# Recognition of uridine kinase by a nanobody

The target was uridine kinase from Actinomycetes: MSAPVQRRFSDISHLRQVIDARRLERGRPIVVGVSGYGGSGKSTLARDVVEGRSAMIRMRGDDFLDPSRSHRRSSDWDGVDRCRLVSEVLAPFREERESTFHRYDWSRRELGEPESVPAGEVLVVDLIGLFHPESLPALDLTIWMDVPLEAARERGMRRDEELGRDHSRLWEEVWVPNEVDFDRNHAPRDSAEILYSA

The starting nanobody, numbered sequentially along its chain, was: QVQLQESGGGSVQAGGSLTLSCAASGYTSRIYAMGWFRQAPGKENEGVAAIFYRSGSTTYADSVKGRFTISRDNAKDTVYLRMNSLKPEDTAIYYCASSVRRRGSTGADLYWGQGTQVTVSS

Predicted starting complex, target first:
């Protein structure tokens, strides 16, 4: 499918209006994908979009890290198990089927017990590396956090410092190089219908 | 196919109230959502309010939030738009719309009423 016509937004009201229009067009539960560079504010936008809206739920794409591939160099961001996300959550949600998923347990570095996907009419998923052929067909609306890589990196590293985490080697040796390769290989920003910048 | 019949339009003074109704008939079992759109002279069609049947959730345009209320009579396949504190800017033709699922879950079709005029004079 050709690249979508891109629209620029800077406020939540417009996003919610577009989401509601897409709900009418599809006549079923829809999946809204939020992507961007690490540190770009994906999780904040996802939380803000669903806040106060009982028909909307948010799921963290980071719950779908692969236990064996996460935190490693990859030209394709394969440390995120996009196929598990699609098969356990996104496809069943769009098909109105009940499903369970296995959350990545960071403290145990393994998949956890089955959990039920919450019921809803809109699922907002925020994930680095989301705009990939493995996951794009499962998205009904695509939002890119339009923050340049360097600015996103600086914000993400500051957040890690505030949380008492030293991820400087991961940022320098893994995450930023992964983003550069992913941009070159997939041009994920071009897959977005909406460019968001607060 | 679904047919939509609006009623309740008319003229009121600013600050007044009106209630629009929209009755759906035909194959209504596949209705996913119903709502109201409006078109003022020289302006684009604007979504006003919608109610989604599965969850009961409602949405409103920012310009009407707090003044308009959409509700549904589950027994009669009818939705209502209660419009309070009307302003001249609310003057428009109001259209009822219904989002109706296609078989095979490949999307929905929108069905439209004929429209009803609402005029708010100062």
């Amino acid at each position: 499918m050709s690249a979508p016509v891109q629209r620029r937004f800077s406020d939540i009201s417009h996003l919610r209006q577009v989401i509601d229009a897409r709900r009418l067009e599809r006549g079923r539960p829809i999946v809204v994908g939020v992507s961007g560079y690490g540190g770009s504010g994906k999780s904040t936008l996802a939380r803000d979009v669903v806040e106060g809206r009982s028909a909307m739920i948010r799921m963290r794409g980071d719950d779908f890290l692969d236990p064996s591939r996460s935190h490693r160099r990859s030209s394709d961001w394969d440390g995120v198990d996009r196929c598990r996300l699609v098969s356990e959550v996104l496809a069943p949600f769009r098909e109105e089927r009940e499903s369970t998923f296995h959350r990545y347990d960071w403290s145990r570095r393994e998949l956890g017990e089955p959990e039920s996907v919450p019921a809803g009419e809109v699922l907002v998923v925020d994930l680095i590396g989301l705009f990939h052929p493995e996951s794009l067909p499962a998205l009904d609306l695509t939002i890119w956090m339009d923050v340049p890589l360097e600015a996103a990196r600086e914000r993400g590293m500051r957040r890690d410092e505030e949380l008492g985490r030293d991820h400087s080697r991961l940022w320098e040796e893994v995450w930023v190089p992964n983003e550069v390769d992913f941009d070159r290989n997939h041009a994920p920003r071009d897959s977005a219908e909406i460019l968001y910048s607060a | 196919q679904v047919q939509l019949q609006e009623s309740g339009g008319g003229s009121v003074q600013a600050g007044g109230s009106l209630t629009l109704s929209c009755a759906a008939s035909g194959y209504t079992s596949r209705i996913y959502a119903m709502g109201w759109f409006r078109q003022a002279p020289g302006k684009e069609n604007e979504g006003v309010a919608a109610i989604f049947y599965r969850s009961g959730s409602t949405t409103y345009a920012d310009s009407v939030k707090g003044r308009f209320t959409i509700s549904r009579d589950n027994a009669k396949d009818t939705v209502y738009l209660r419009m309070n504190s009307l302003k001249p800017e609310d003057t428009a033709i109001y259209y009822c719309a219904s989002s109706v699922r296609r078989r095979g879950s490949t999307g929905a079709d929108l069905y439209w009423g004929q429209g009803t005029q609402v005029t708010v004079s100062s």

All structures and outcomes were computed rather than measured, with each effect judged by how a predicted interface scored.

## CDR2 and the target's R23

The first trial made the edit S57D in the binder's CDR2, where serine only grazed the target's R23 and A55. The variant scored above the starting design and was kept. D57 formed a salt bridge with R23 and rested against A55, so the gain probably came from giving a nearby positive charge a partner.

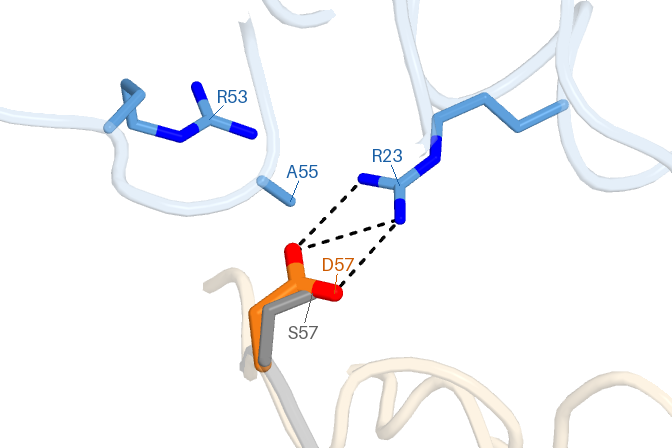
S57D near target R23, R53 and A55, with the old side chain gray, the new one orange and target residues blue. The close-ups each come from a single predicted structure, whose polar contacts are dashed; the text counts only contacts that most of the models share.

The next trial was F52L/R54I/R101K. F52 lay against target R23 and L24, R54 formed salt bridges with target E96 and E121, and R101 in CDR3 engaged E96 and the target backbone at G27. The predicted effect was strongly negative, and the edits were dropped. No reliable pose emerged, leaving the loss of the aromatic ring and of R54's charge as plausible but inseparable causes.

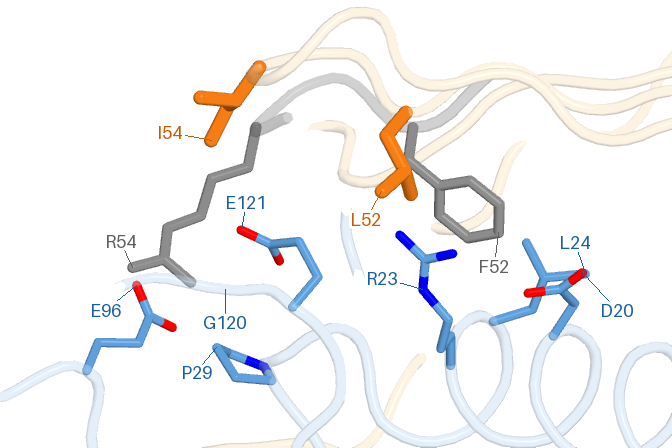
R54I and F52L laid onto the earlier design's pose, near target R23, L24, E96 and E121.

## The target's R26–R28 stretch and the acidic E96 and E121

In S29Y/R103T/A108G, only A108 had a steady contact to begin with, a hydrogen bond between its backbone and that of target E25. The combination was predicted to stabilize the complex and became the best design so far. G108 bonded instead to the backbone of target R26, and binder S99 gained a bond to that of G27, while Y29 and T103 made no lasting contact. Glycine's flexibility may have let CDR3 settle better, although the trial did not isolate it.

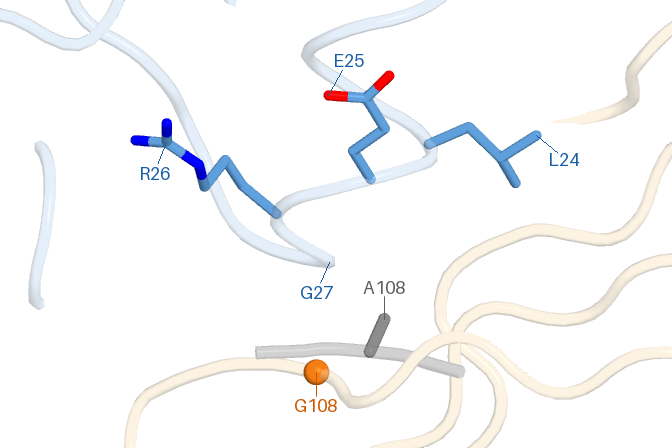
A108G beside target E25, R26 and G27.

S55K/R101T/L110F changed residues that touched target E121, E96 and L24, respectively. It scored about level with the best design so far and was not adopted. K55 added a contact with target A55 and F110 one with E25, whereas T101 gave up the salt bridge. Either that bridge was dispensable or the new contacts offset its loss.

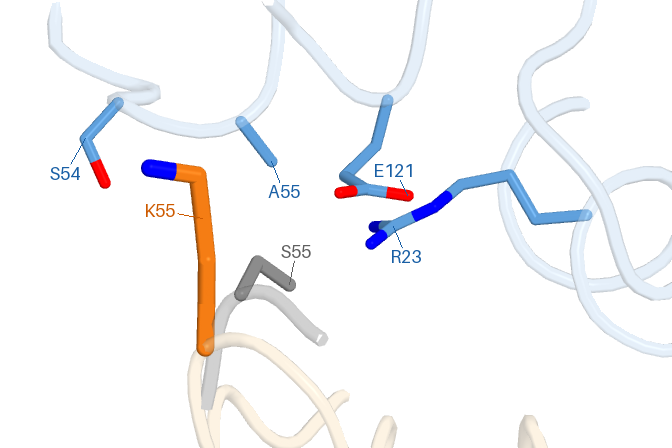
S55K near target R23, A55 and E121.

Y32N/R54W replaced a CDR1 tyrosine that covered target G27 and R28 and hydrogen-bonded to E121, along with the arginine paired with E96 and E121. The predicted effect was negative, and neither edit was kept. N32 bonded to the target backbone at R23 but no longer reached R28, while W54 spread over target A55 and A119 to E121. The new contacts apparently did not repay the loss of the tyrosine ring and the arginine's salt bridges.

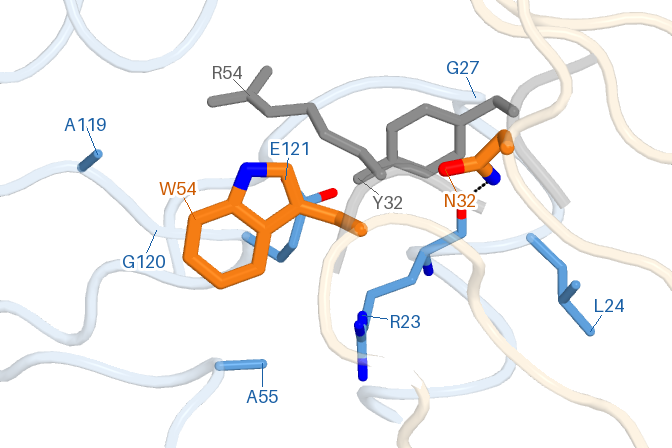
R54W and Y32N among target R23, G27, A55 and E121.

Y32Q/G108K altered the same tyrosine and the glycine bonded to target R26. This variant scored far below the best design so far. Q32 retained only the contact with target G27, and K108 leaned on R26 and G27 without the backbone bond. Either loss could have contributed.

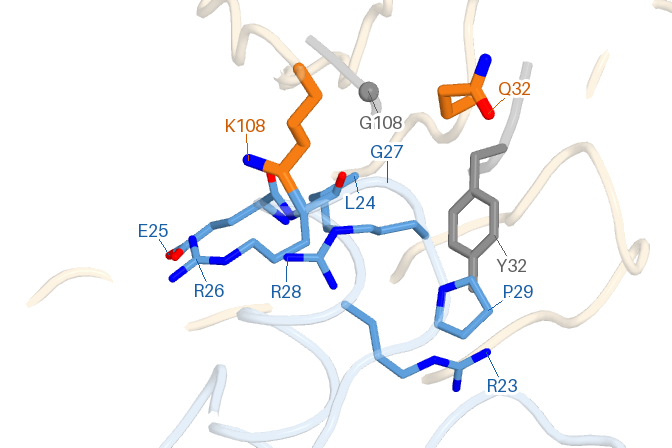
G108K and Y32Q near target R26, G27 and R28.

## Around the target's R23 and L24

F52Y/R54S/D57S edited the ring on target R23 and L24, the arginine at E96 and E121, and the aspartate paired with R23. It was predicted to destabilize the complex greatly. The binder could not be placed with confidence, but serines cannot form salt bridges, so lost charge pairing was a likely contributor.

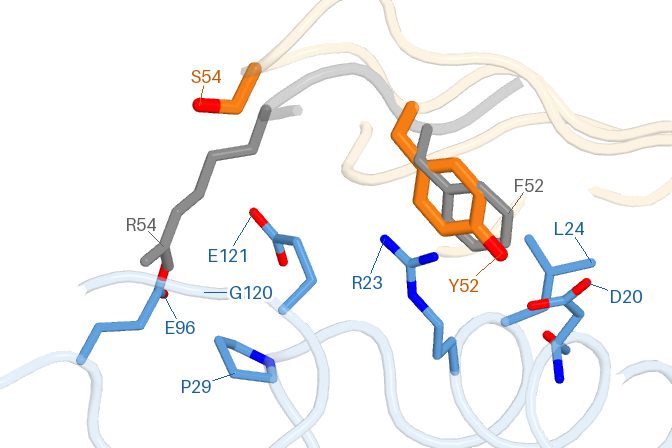
F52Y and R54S with target R23, L24, E96 and E121.

F52I/R54G/R101K again replaced that ring and both arginines paired with target E96. The result fell far below the best design so far. There was no dependable pose to explain it, though it echoed the earlier trial at these positions, which also made residue 52 aliphatic and residue 54 neutral.

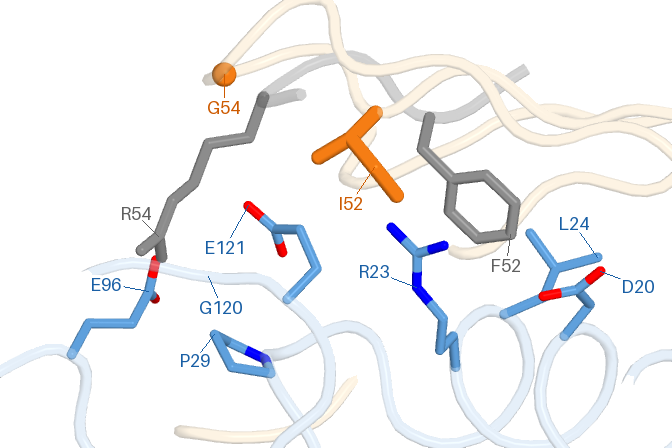
F52I and R54G with target R23, L24, E96 and E121.

In A33G/S99T, the old alanine just brushed target L24, while the serine touched L24 and hydrogen-bonded to the backbones of L24 and G27. The predicted effect was positive, and both edits were carried forward. T99 kept the bond to L24 and traded the other for packing against G27. Elsewhere, binder S55 gained a hydrogen bond to target E121 as Y32 and R54 lost their polar links to it, and D57 added a salt bridge with target R53. Threonine's methyl group and the room left by glycine may together have improved the fit.

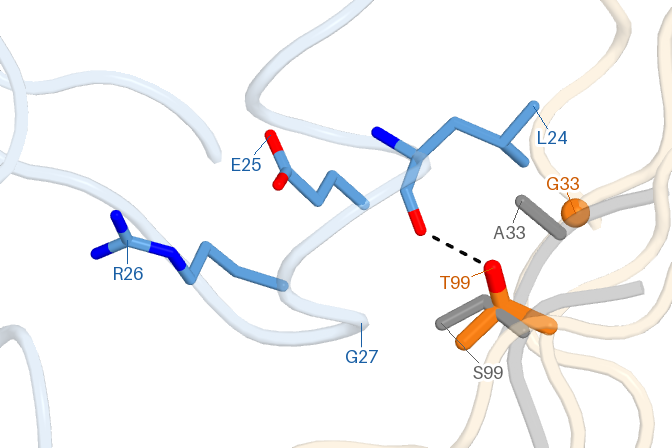
S99T and A33G beside target L24 and G27.

F52Y alone added a hydroxyl to the ring lying on target R23 and L24. The score was essentially unchanged, and phenylalanine stayed. Y52 preserved the packing and bonded to the backbone of target D20, but the binder's S55 lost its bond to E121 and D57 its bridge to R53, so gains and losses may have cancelled. This tolerance suggested that the serines mattered more in F52Y/R54S/D57S, although the background differed.

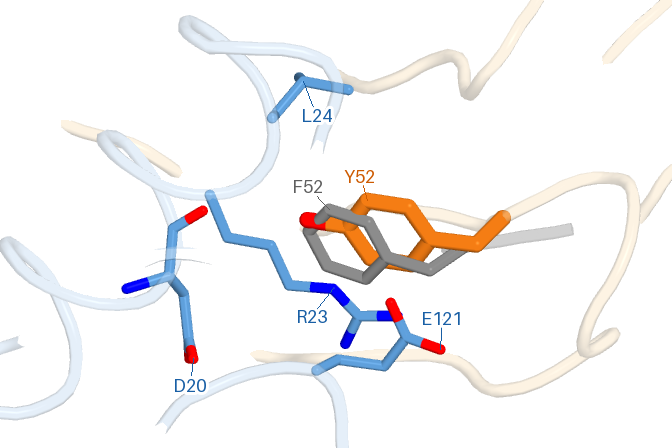
F52Y near target D20, R23 and L24.

## The contacts of binder positions 52 and 108

F52W/G108A enlarged that ring and restored alanine at the position bonded to target R26. The pair was predicted to destabilize the complex severely. W52 still covered R23 and L24 and extended to target D20, but A108 lost the backbone bond. That loss offered a likely explanation, though tryptophan's bulk could not be excluded.

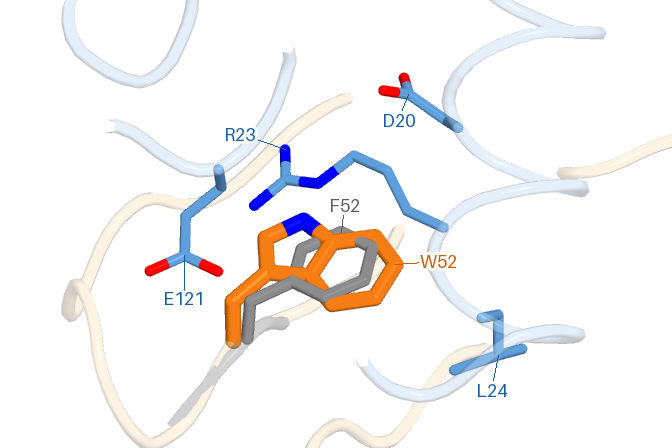
F52W near target D20, R23 and L24.

G108H changed only the glycine bonded to target R26. It scored far below the best design so far. H108 lay against R26 and G27 and hydrogen-bonded to both, yet the backbone-to-backbone bond disappeared, as did binder R101's bond to G27. Together with the alanine and lysine variants, this suggested that a side chain here hindered the pairing with R26's backbone.

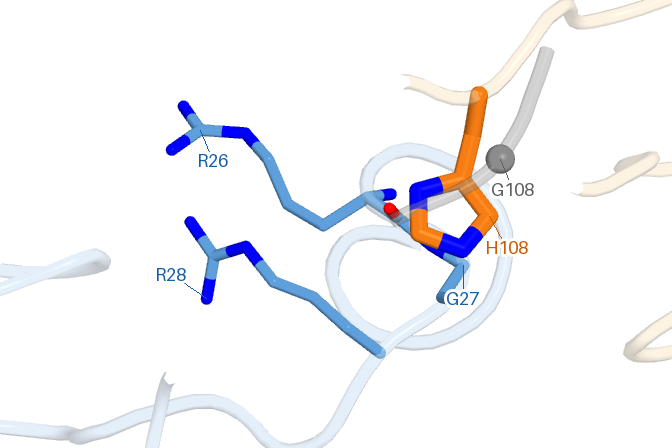
G108H beside target R26, G27 and R28.

F52G/D57E/R101H removed the ring from target R23 and L24, lengthened the acid paired with R23 and R53, and replaced the arginine at G27 and E96. The predicted effect was large and negative. The binder shifted, E57 touched target A55 and E121 without forming salt bridges, and H101 had no steady partner. Keeping a negative charge at position 57 seemed insufficient once its reach and the other anchors had changed.

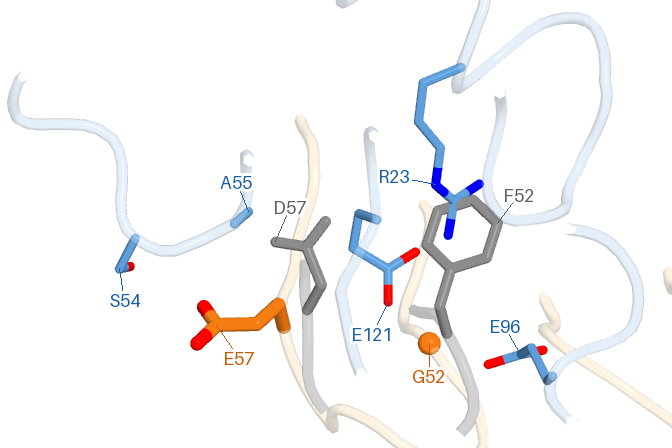
D57E and F52G near target R23, A55 and E121, with the old binder laid onto the new pose.

## Binder position 99 against the target's L24 and G27

G33I/A97V/T99Y enlarged two residues that skimmed target L24 and the threonine bonded to its backbone. The variant scored far below the best design so far. No trustworthy pose was obtained, so crowding around L24 remained only an inference from the added bulk.

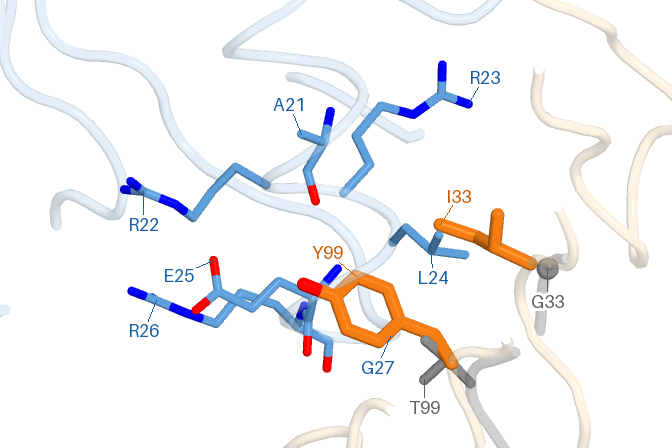
T99Y and G33I laid onto the earlier design's pose, around target L24 and G27.

Y32F/F52V/T99L altered the tyrosine on target G27 and R28, the ring on R23 and L24, and the same threonine. It was predicted to destabilize the complex sharply. The pose was again too uncertain to interpret, but leucine lacks threonine's hydrogen-bonding hydroxyl, and valine offers less surface than phenylalanine.

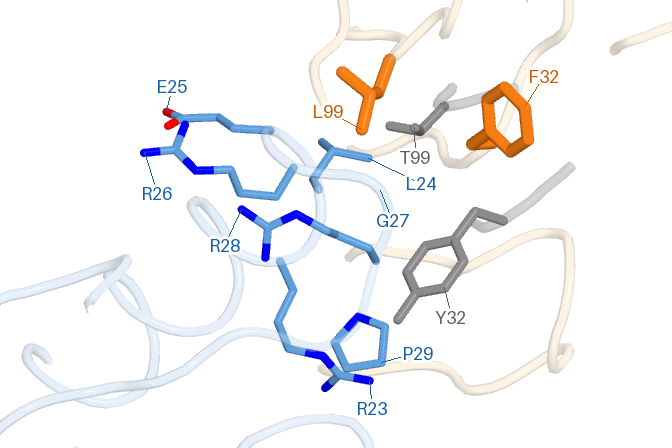
T99L and Y32F near target L24, G27 and R28.

T99R/G108L replaced the residues bonded to the target backbone at L24 and R26. Its predicted effect was strongly negative. In a shifted pose, R99 sat near the like charge of target R28, L108 moved to target E95 and E96, and binder F37 and F52 both left L24. The larger side chains probably could not fit the earlier arrangement.

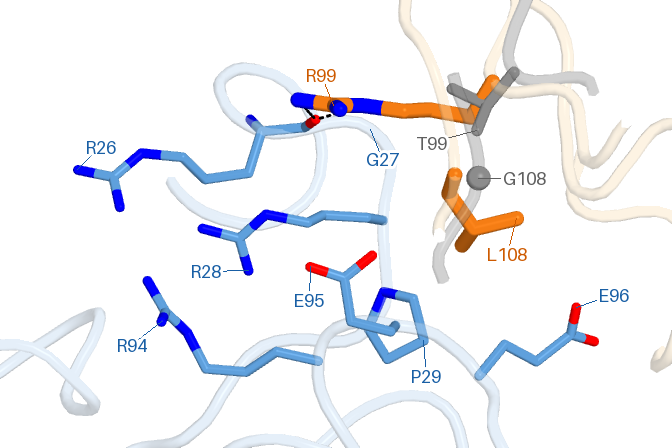
T99R and G108L near target R26, R28, E95 and E96, with the old binder laid onto the new pose.

## The whole interface

The best design overall carried S29Y/A33G/S57D/S99T/R103T/A108G and scored far above the start, with a confidently predicted interface. Its sequence was: QVQLQESGGGSVQAGGSLTLSCAASGYTYRIYGMGWFRQAPGKENEGVAAIFYRSGDTTYADSVKGRFTISRDNAKDTVYLRMNSLKPEDTAIYYCASTVRRTGSTGGDLYWGQGTQVTVSS

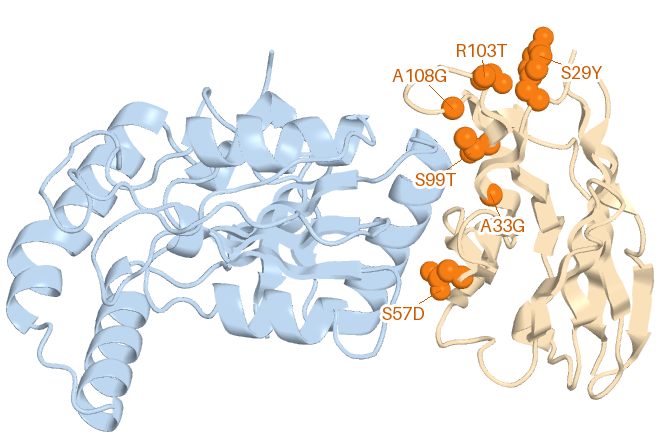
The final complex, with the target pale blue, the binder pale orange and side chains that differ from the start as orange spheres.

The predictions favored a binder that surrounded target L24 with F37, F52, T99 and L110, and laid Y32 over target G27 and R28. Position 52 suited phenylalanine or tyrosine, and position 57 an aspartate facing target R23 and R53. Small residues were preferred near the target backbone: glycine at 108, and threonine at 99 together with glycine at 33. Arginine at 54, paired with target E96, appeared worth keeping, although it was never edited alone, while R101 seemed more negotiable.

The predictions argued against a side chain at 108 and, on the evidence of combined edits, against bulk at 99, loss of the ring at 32 or 52, and removal of the charges in CDR2.